Designing a minibinder for a halobacterial winged-helix protein

The target is a Ribonuclease R winged-helix domain-containing protein from Halobacteria, and the sequence used here may be just one domain of it.

Target sequence: MTGNDDSILEYLAERDVALSPRGLDINLEREGIGISYRTINRRLKQLHEKGLVEKGDGDKGWYIISDKGHKYLEGDLDASELEDDGDNDGQ

The binder is a 68-residue miniprotein with three helices, starting from this sequence: SEEEPPSEATLYAYELDFLDDSIEELRESIAELRRIIAETESPRLRRALTNALNVAIAMLERKIREAQ

Backbone model:
Amino acid sequence: MTGNDDSILEYLAERDVALSPRGLDINLEREGIGISYRTINRRLKQLHEKGLVEKGDGDKGWYIISDKGHKYLEGDLDASELEDDGDNDGQ
Amino acid sequence: SEEEPPSEATLYAYELDFLDDSIEELRESIAELRRIIAETESPRLRRALTNALNVAIAMLERKIREAQ
């Protein structure tokens, strides 16, 4: 998990929206959060692998925060529930 | 529950996503959203995508009116 992951999850949770990587890029940029499109796309894939977001079918890739993602933001996840995430920062 | 409208923040996020789309691009997005919604089993994701669809339709109508 990285600081960019928290920004992405918080944005999705506060608005309860399903956004594509491009839609999220546009929205975060308006909020003054300068995360590149490439980084957003990569982090969303990692968050999906961790079960913190759900992904819709289709080429565009629509992501919404999952119940597990909500628990993460609230501090309700046990460390063991994150054990399969990869602890290196993007390596 | 089915009468819970999306918040202003939710609508604005979708409006920003569609703001730069042309009439043609909006028609394509609407068609794609209809297909994905029909195939989506998650109730939360289906509701979120339905909200996106409604905003895209409203944006399309606005752009058509502005082109007249």
């Amino acid at each position: 998990m990285t600081g960019n992951d928290d920004s992405i999850l918080e944005y999705l949770a506060e608005r309860d929206v399903a956004l594509s990587p491009r839609g999220l890029d546009i929205n975060l940029e308006r909020e003054g959060i300068g995360i590149s499109y490439r980084t957003i796309n990569r982090r969303l894939k990692q968050l999906h692998e961790k079960g913190l977001v759900e992904k819709g079918d289709g080429d565009k890739g629509w992501y919404i925060i999952s119940d597990k993602g909500h628990k993460y933001l609230e501090g309700d996840l046990d460390a063991s529930e994150l054990e399969d995430d990869g602890d290196n920062d993007g390596q | 529950s089915e009468e819970e409208p999306p918040s202003e923040a939710t609508l604005y996020a979708y409006e920003l996503d569609f703001l730069d789309d042309s009439i043609e691009e909006l028609r394509e997005s609407i068609a794609e959203l209809r297909r994905i919604i029909a195939e989506t089993e998650s109730p939360r994701l289906r509701r979120a995508l339905t909200n996106a669809l409604n905003v895209a339709i409203a944006m399309l109508e606005r752009k058509i009116r502005e082109a007249q």

The site on the target combines a nonpolar patch (V17, A18, L19, W62 and I64) with polar and charged residues, including R15, D16, N27, R30, E54, D57 and D67. Binder helix 1 lies mainly against the stretch from target R15 to R30, helix 2 meets the loop carrying target D57 and W62, and helix 3 reaches target A18, I64 and D67. All structures and binding outcomes here are computer predictions, not measurements. Substitutions always refer to the binder, and each mutant is built on and compared with the best design so far, initially the starting one.

1. Y14→F + L16→Q is predicted to diminish binding sharply. Binder Y14 rests on target V17 and L19 and hydrogen-bonds to the A18 backbone, while binder L16 lies against target N27 and R30. Phenylalanine lacks the tyrosine hydroxyl and glutamine is more polar than leucine. Either could matter, but the mutant has no reliable bound structure to inspect.

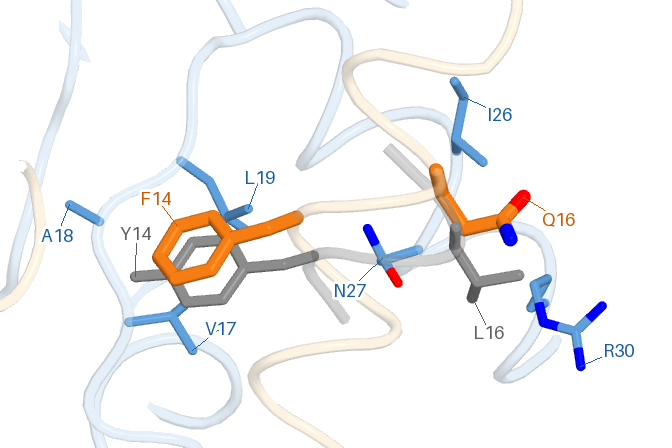
Y14→F + L16→Q near target V17, L19, N27 and R30, with old side chains gray, new ones orange and target residues blue. These views use one predicted model apiece and draw its polar contacts as dashes; a bond that most other predictions lack is treated as absent in the text.

2. F18→Q + R44→K also greatly diminishes predicted binding, leaving the binder's placement uncertain. Binder F18, on helix 1, normally contacts target W62, and binder R44, on helix 3, forms salt bridges with target D16 and D67 and a hydrogen bond with H70. Glutamine gives up the aromatic ring, and lysine, though still positive, may not reach as many partners.

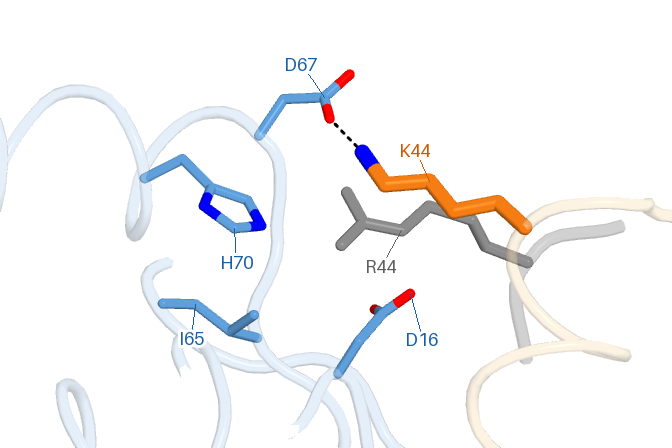
R44→K beside target D16, D67 and H70.

3. With Y14→W + I36→Y, binding is predicted to diminish. Both side chains grow, one facing target V17 and L19 and the other, on helix 2, facing target D57. Crowding or loss of the tyrosine's bond to the target A18 backbone is plausible, though no dependable complex confirms either.

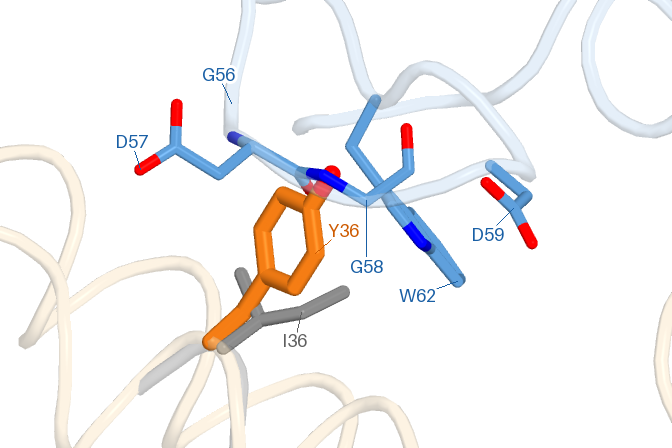
I36→Y overlaid on the earlier design's pose, near target D57, D59 and W62.

4. E32→R + R44→S diminishes computed binding. Binder E32, on helix 2, only grazes target D59 and K60, whereas binder R44 pairs with two target aspartates. A short, neutral serine cannot replace those salt bridges, which makes it the likelier cause, although the new arrangement is unresolved.

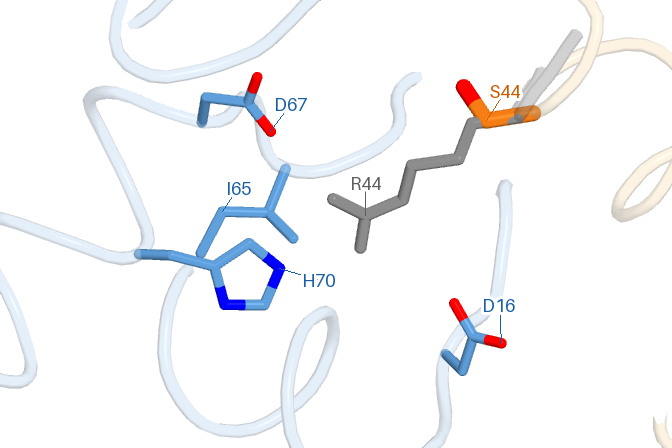
R44→S with target D16, D67 and H70.

5. For T10→V + E32→F, the prediction is greatly diminished binding. Binder T10, on helix 1, touches target V17 and hydrogen-bonds to the R15 backbone. Valine has a similar shape but no hydroxyl, and the phenylalanine brings a greasy ring toward charged target D59 and K60. Without a trustworthy docking, both remain suspects.

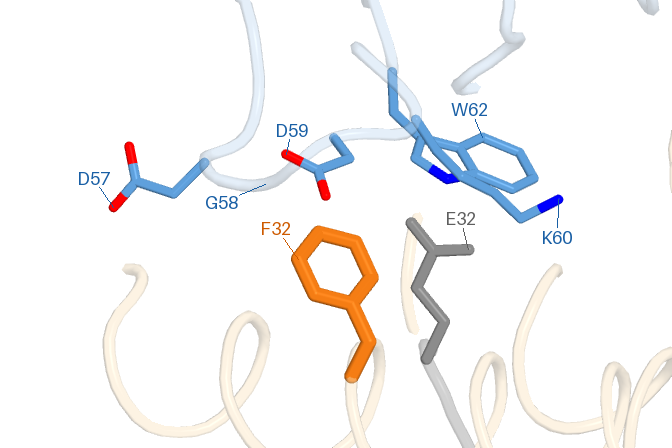
E32→F near target D57, D59, K60 and W62.

6. Y12→R + L49→D is expected to diminish binding severely, and no convincing complex emerges. Binder Y12 leans on target R30, so arginine there could bring two positive charges together. Binder L49, on helix 3, lies against target W62, where an aspartate would probably pay a penalty for shedding water.

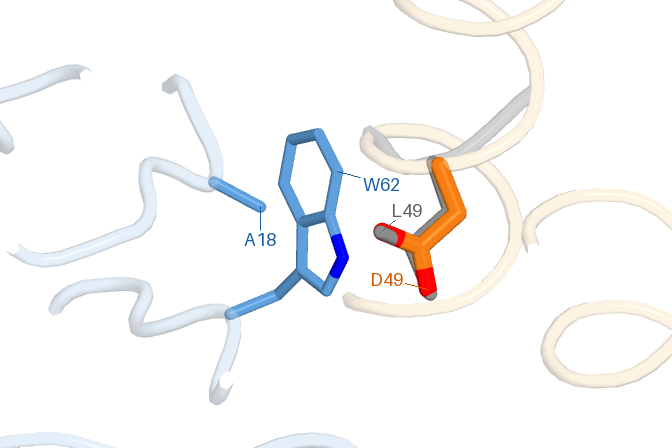
L49→D overlaid on the earlier design's pose, with target A18 and W62.

7. L16→A + L49→I leaves predicted binding about the same. The alanine touches target I26 instead of N27 and R30, and the isoleucine leaves target W62 and just brushes A18. New hydrogen bonds, from the binder Y12 backbone to target R30 and from binder D17 to target S20, may offset this and the lost bond between binder T10 and target R15. The starting design stays the best so far.

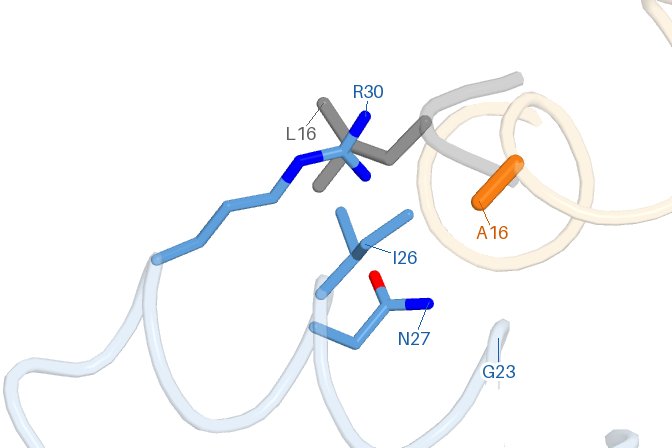
L16→A among target G23, I26, N27 and R30.

8. Y14→R + E39→K strongly diminishes modelled binding. Binder E39, on helix 2, sits close to the like-charged target D57, so lysine looks reasonable there. Arginine at 14, however, replaces a ring lying on nonpolar target V17 and L19 with a flexible, charged chain. That may outweigh any benefit, but the mutant cannot be placed reliably.

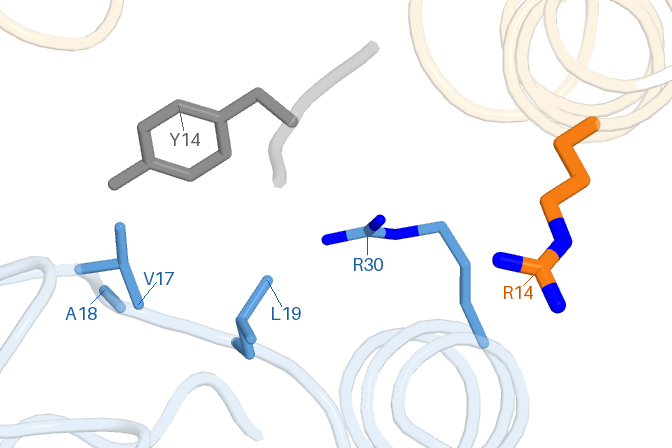
Y14→R overlaid on the earlier design's pose, by target V17, A18, L19 and R30.

9. A13→L + L16→I is predicted to diminish binding by a wide margin, with no well-defined complex. The backbone of binder A13 hydrogen-bonds to target N27, suggesting a close approach with little room for leucine. Isoleucine, branched near the backbone, might also sit less comfortably in helix 1 against target N27 and R30.

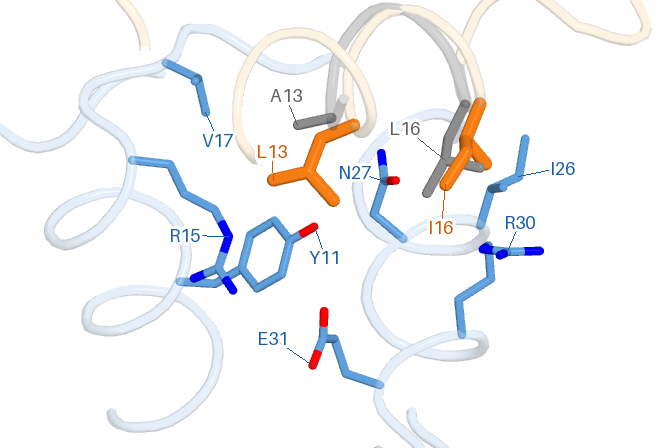
A13→L + L16→I facing target Y11, R15, N27 and R30.

10. I36→L + A48→Q is predicted to boost binding greatly. On helix 3, binder A48 touched only target A18, while glutamine also reaches V17 and I64 and hydrogen-bonds to the D16 backbone. The leucine leaves target D57 and skims K60 and W62. Binder T10 gains a bond to the target D16 backbone, though binder R44 loses its salt bridge to that residue. Glutamine's reach and neutral amide seem the likelier explanation, but neither substitution is tested alone. Both are carried forward.

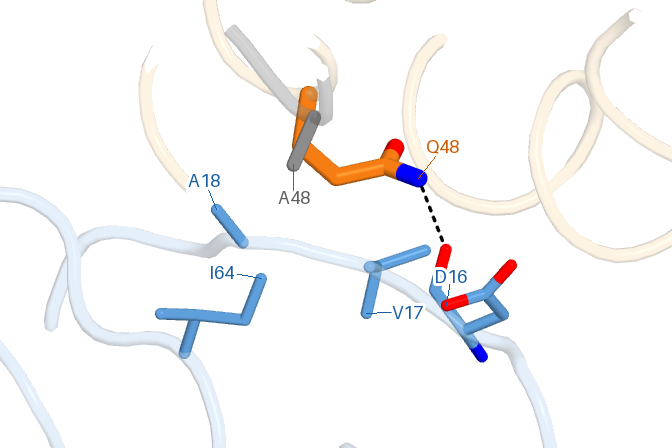
A48→Q with target D16, V17, A18 and I64.

11. D17→E + S42→L boosts predicted binding further. Binder D17, on helix 1, engaged target R22 and G23. Glutamate, one carbon longer, gives up target R22 but lies against L19, G23 and W62, hydrogen-bonds to the side chain and backbone of S20, and forms a salt bridge with K60. In the binder's loop, leucine trades serine's hydrogen bond to target E54 for a packing contact. Glutamate's extra reach plausibly helps, though leucine may contribute too, and both join the best design so far.

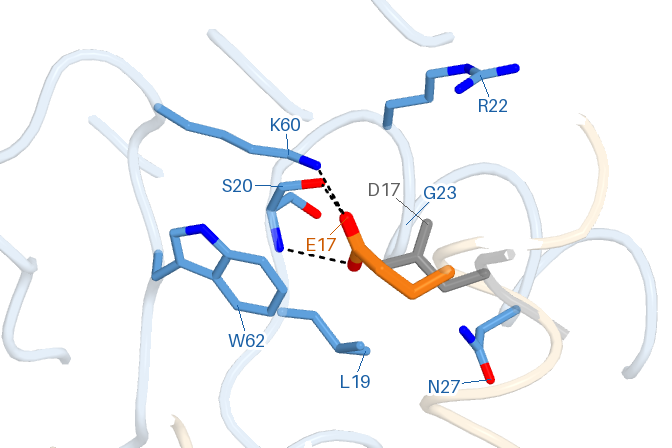
D17→E among target L19, S20, R22, K60 and W62.

12. With Q48→F + A52→F, computed binding diminishes steeply. Phenylalanine at 48 cannot make glutamine's hydrogen bond to the target D16 backbone, and binder A52 already touches target W62 with only a methyl group. Two rings may overfill this face of helix 3, although there is no credible bound structure to check.

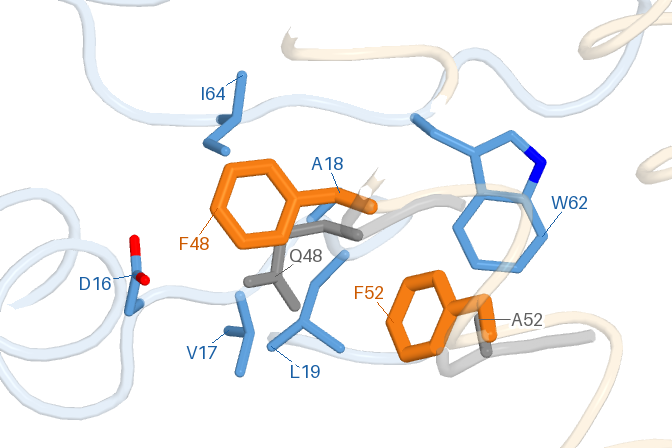
Q48→F + A52→F near target D16, A18, W62 and I64.

13. E17→F + L33→F is expected to diminish binding. Phenylalanine at 17 still meets target G23 and W62, but the bonds to S20 and the salt bridge to K60 disappear. Position 33, on helix 2, keeps touching target W62, while binder F18 loses contact with it. The added rings apparently do not repay the lost polar interactions.

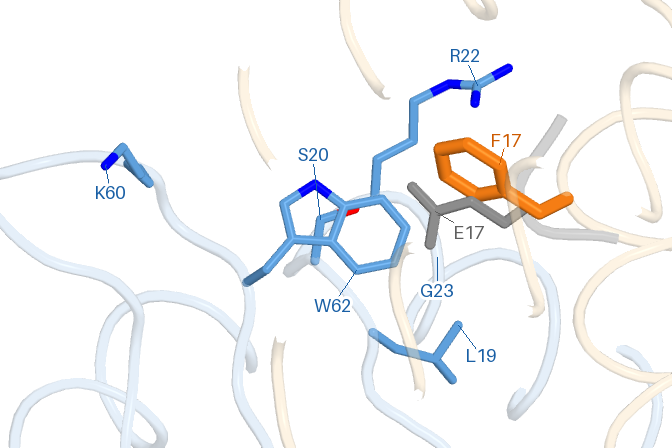
E17→F beside target S20, G23, K60 and W62.

14. L36→S + Q48→E diminishes modelled binding. In the best design so far, binder L36 rests against target D57, whereas serine scarcely reaches G58. Glutamate at 48 keeps the contact with target I64 but loses V17, A18 and the backbone bond, and it puts a negative charge near target D16. Both repulsion and thinner packing could contribute.

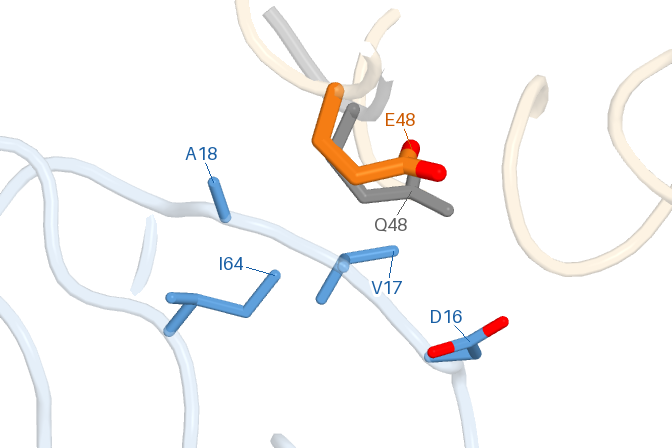
Q48→E with target D16, V17, A18 and I64.

15. For A13→F + D20→Q, predicted binding is sharply diminished. The ring contacts target Y11, R15 and N27, but binder T10 loses its bond to the target D16 backbone, and binder E17 loses target L19 and the S20 backbone. Binder loop position 20 hardly touches target R22 either way, so the bulk at 13 probably unseats helix 1.

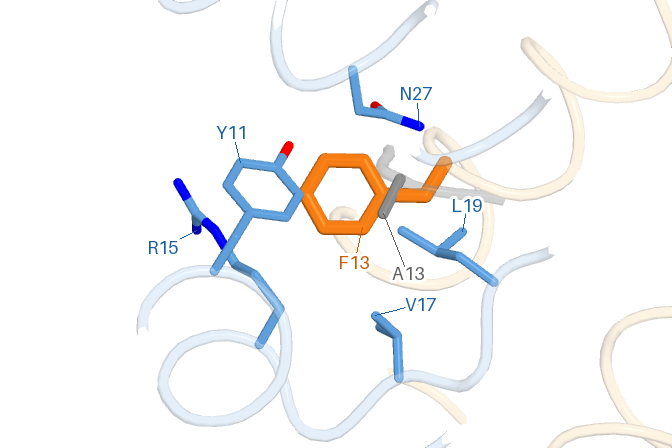
A13→F near target Y11, R15 and N27.

16. A13→L + L33→I is also predicted to diminish binding greatly. Leucine reaches target Y11, R15, V17 and N27, yet binder T10 loses both bonds to the target backbone and binder E17 slips off target L19. Isoleucine at 33 retains only a glancing contact with target W62. Again, added contacts at 13 seem to come at the neighbors' expense.

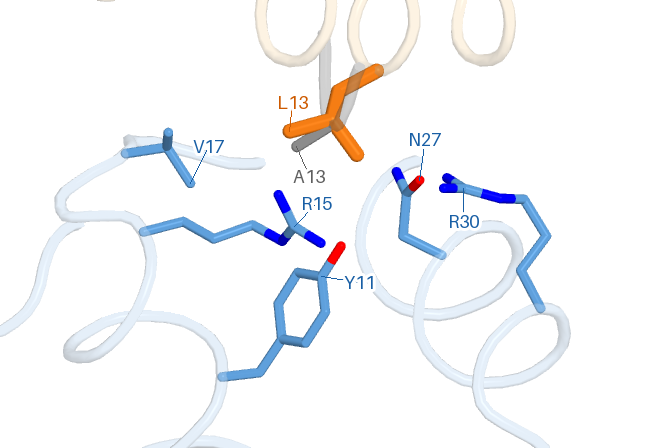
A13→L among target Y11, R15, V17 and N27.

17. T10→Y + L45→R heavily diminishes computed binding. Tyrosine loses threonine's bonds to the target R15 and D16 backbone and hardly meets that surface. Arginine, on helix 3, keeps leucine's contact with target I64 and adds a salt bridge to E54 and a bond to the I65 backbone. However, binder L42 loses target E54, and binder Q48 loses target A18 and its D16 bond. These losses appear to outweigh the new pairings.

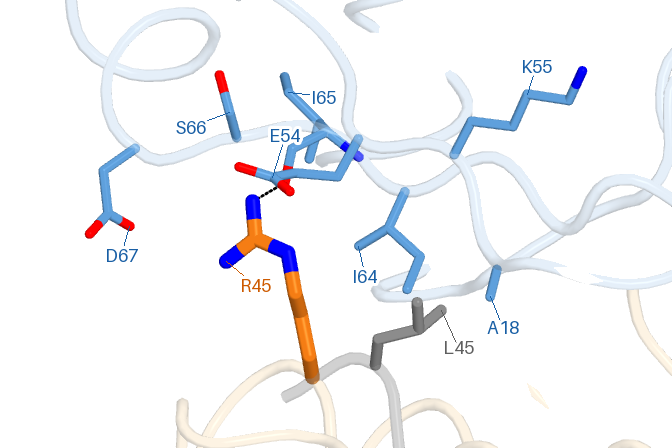
L45→R beside target E54, I64 and I65.

18. With A13→L + D20→S, binding is predicted to diminish drastically, and the binder finds no reliable position. Binder D20 has only a marginal contact with target R22, so crowding where binder A13 meets target N27 is the simpler explanation, consistent with the other mutants that enlarge it.

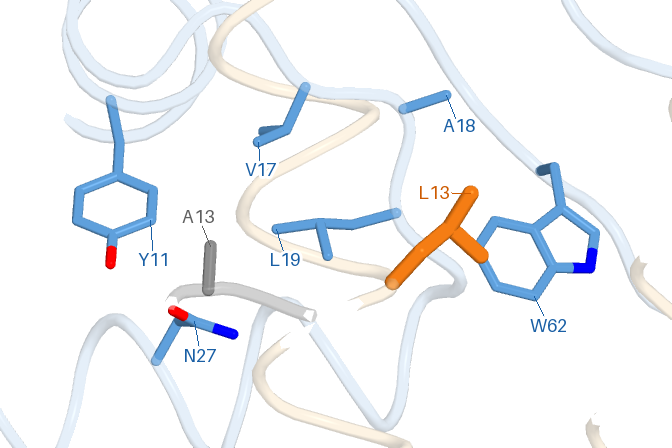
A13→L overlaid on the earlier design's pose, near target Y11, V17 and N27.

The best design overall is mutant 11, which carries D17→E + I36→L + S42→L + A48→Q and is predicted to bind far better than the starting design.

Final sequence: SEEEPPSEATLYAYELEFLDDSIEELRESIAELRRLIAETELPRLRRQLTNALNVAIAMLERKIREAQ

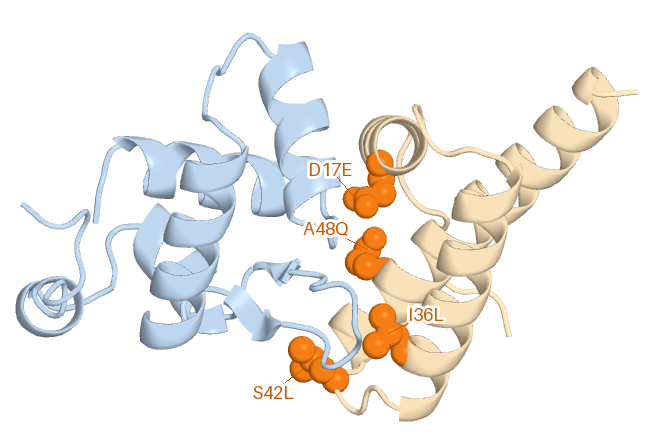
The final complex, with the target pale blue, the binder pale orange and the side chains that differ from the start as orange spheres.

The predictions favor a binder that covers the target's nonpolar patch while hydrogen-bonding to its backbone between R15 and S20. On binder helix 1, that means a small hydroxyl-bearing threonine at 10, alanine at 13, tyrosine at 14 and a glutamate at 17 that reaches target S20 and K60. On helix 3, it means a neutral glutamine at 48 and an arginine at 44 facing target D67. Hydrophobic binder residues complete the surface, with F18, L33, L49 and A52 around target W62, L45 on target I64, and L36 and L42 against target D57 and E54. Binder positions 16 and 49 have some latitude, tolerating alanine and isoleucine together.

Because the substitutions come in pairs, these preferences for single positions are inferences. With that caution, the predictions argue against bulk at binder positions 10, 13 and 52, negative charge at 48 or 49, and replacing the hydrogen-bonding side chains of T10, Y14, E17, R44 or Q48. They favor keeping the existing bonds to the target backbone over adding contacts that disturb them.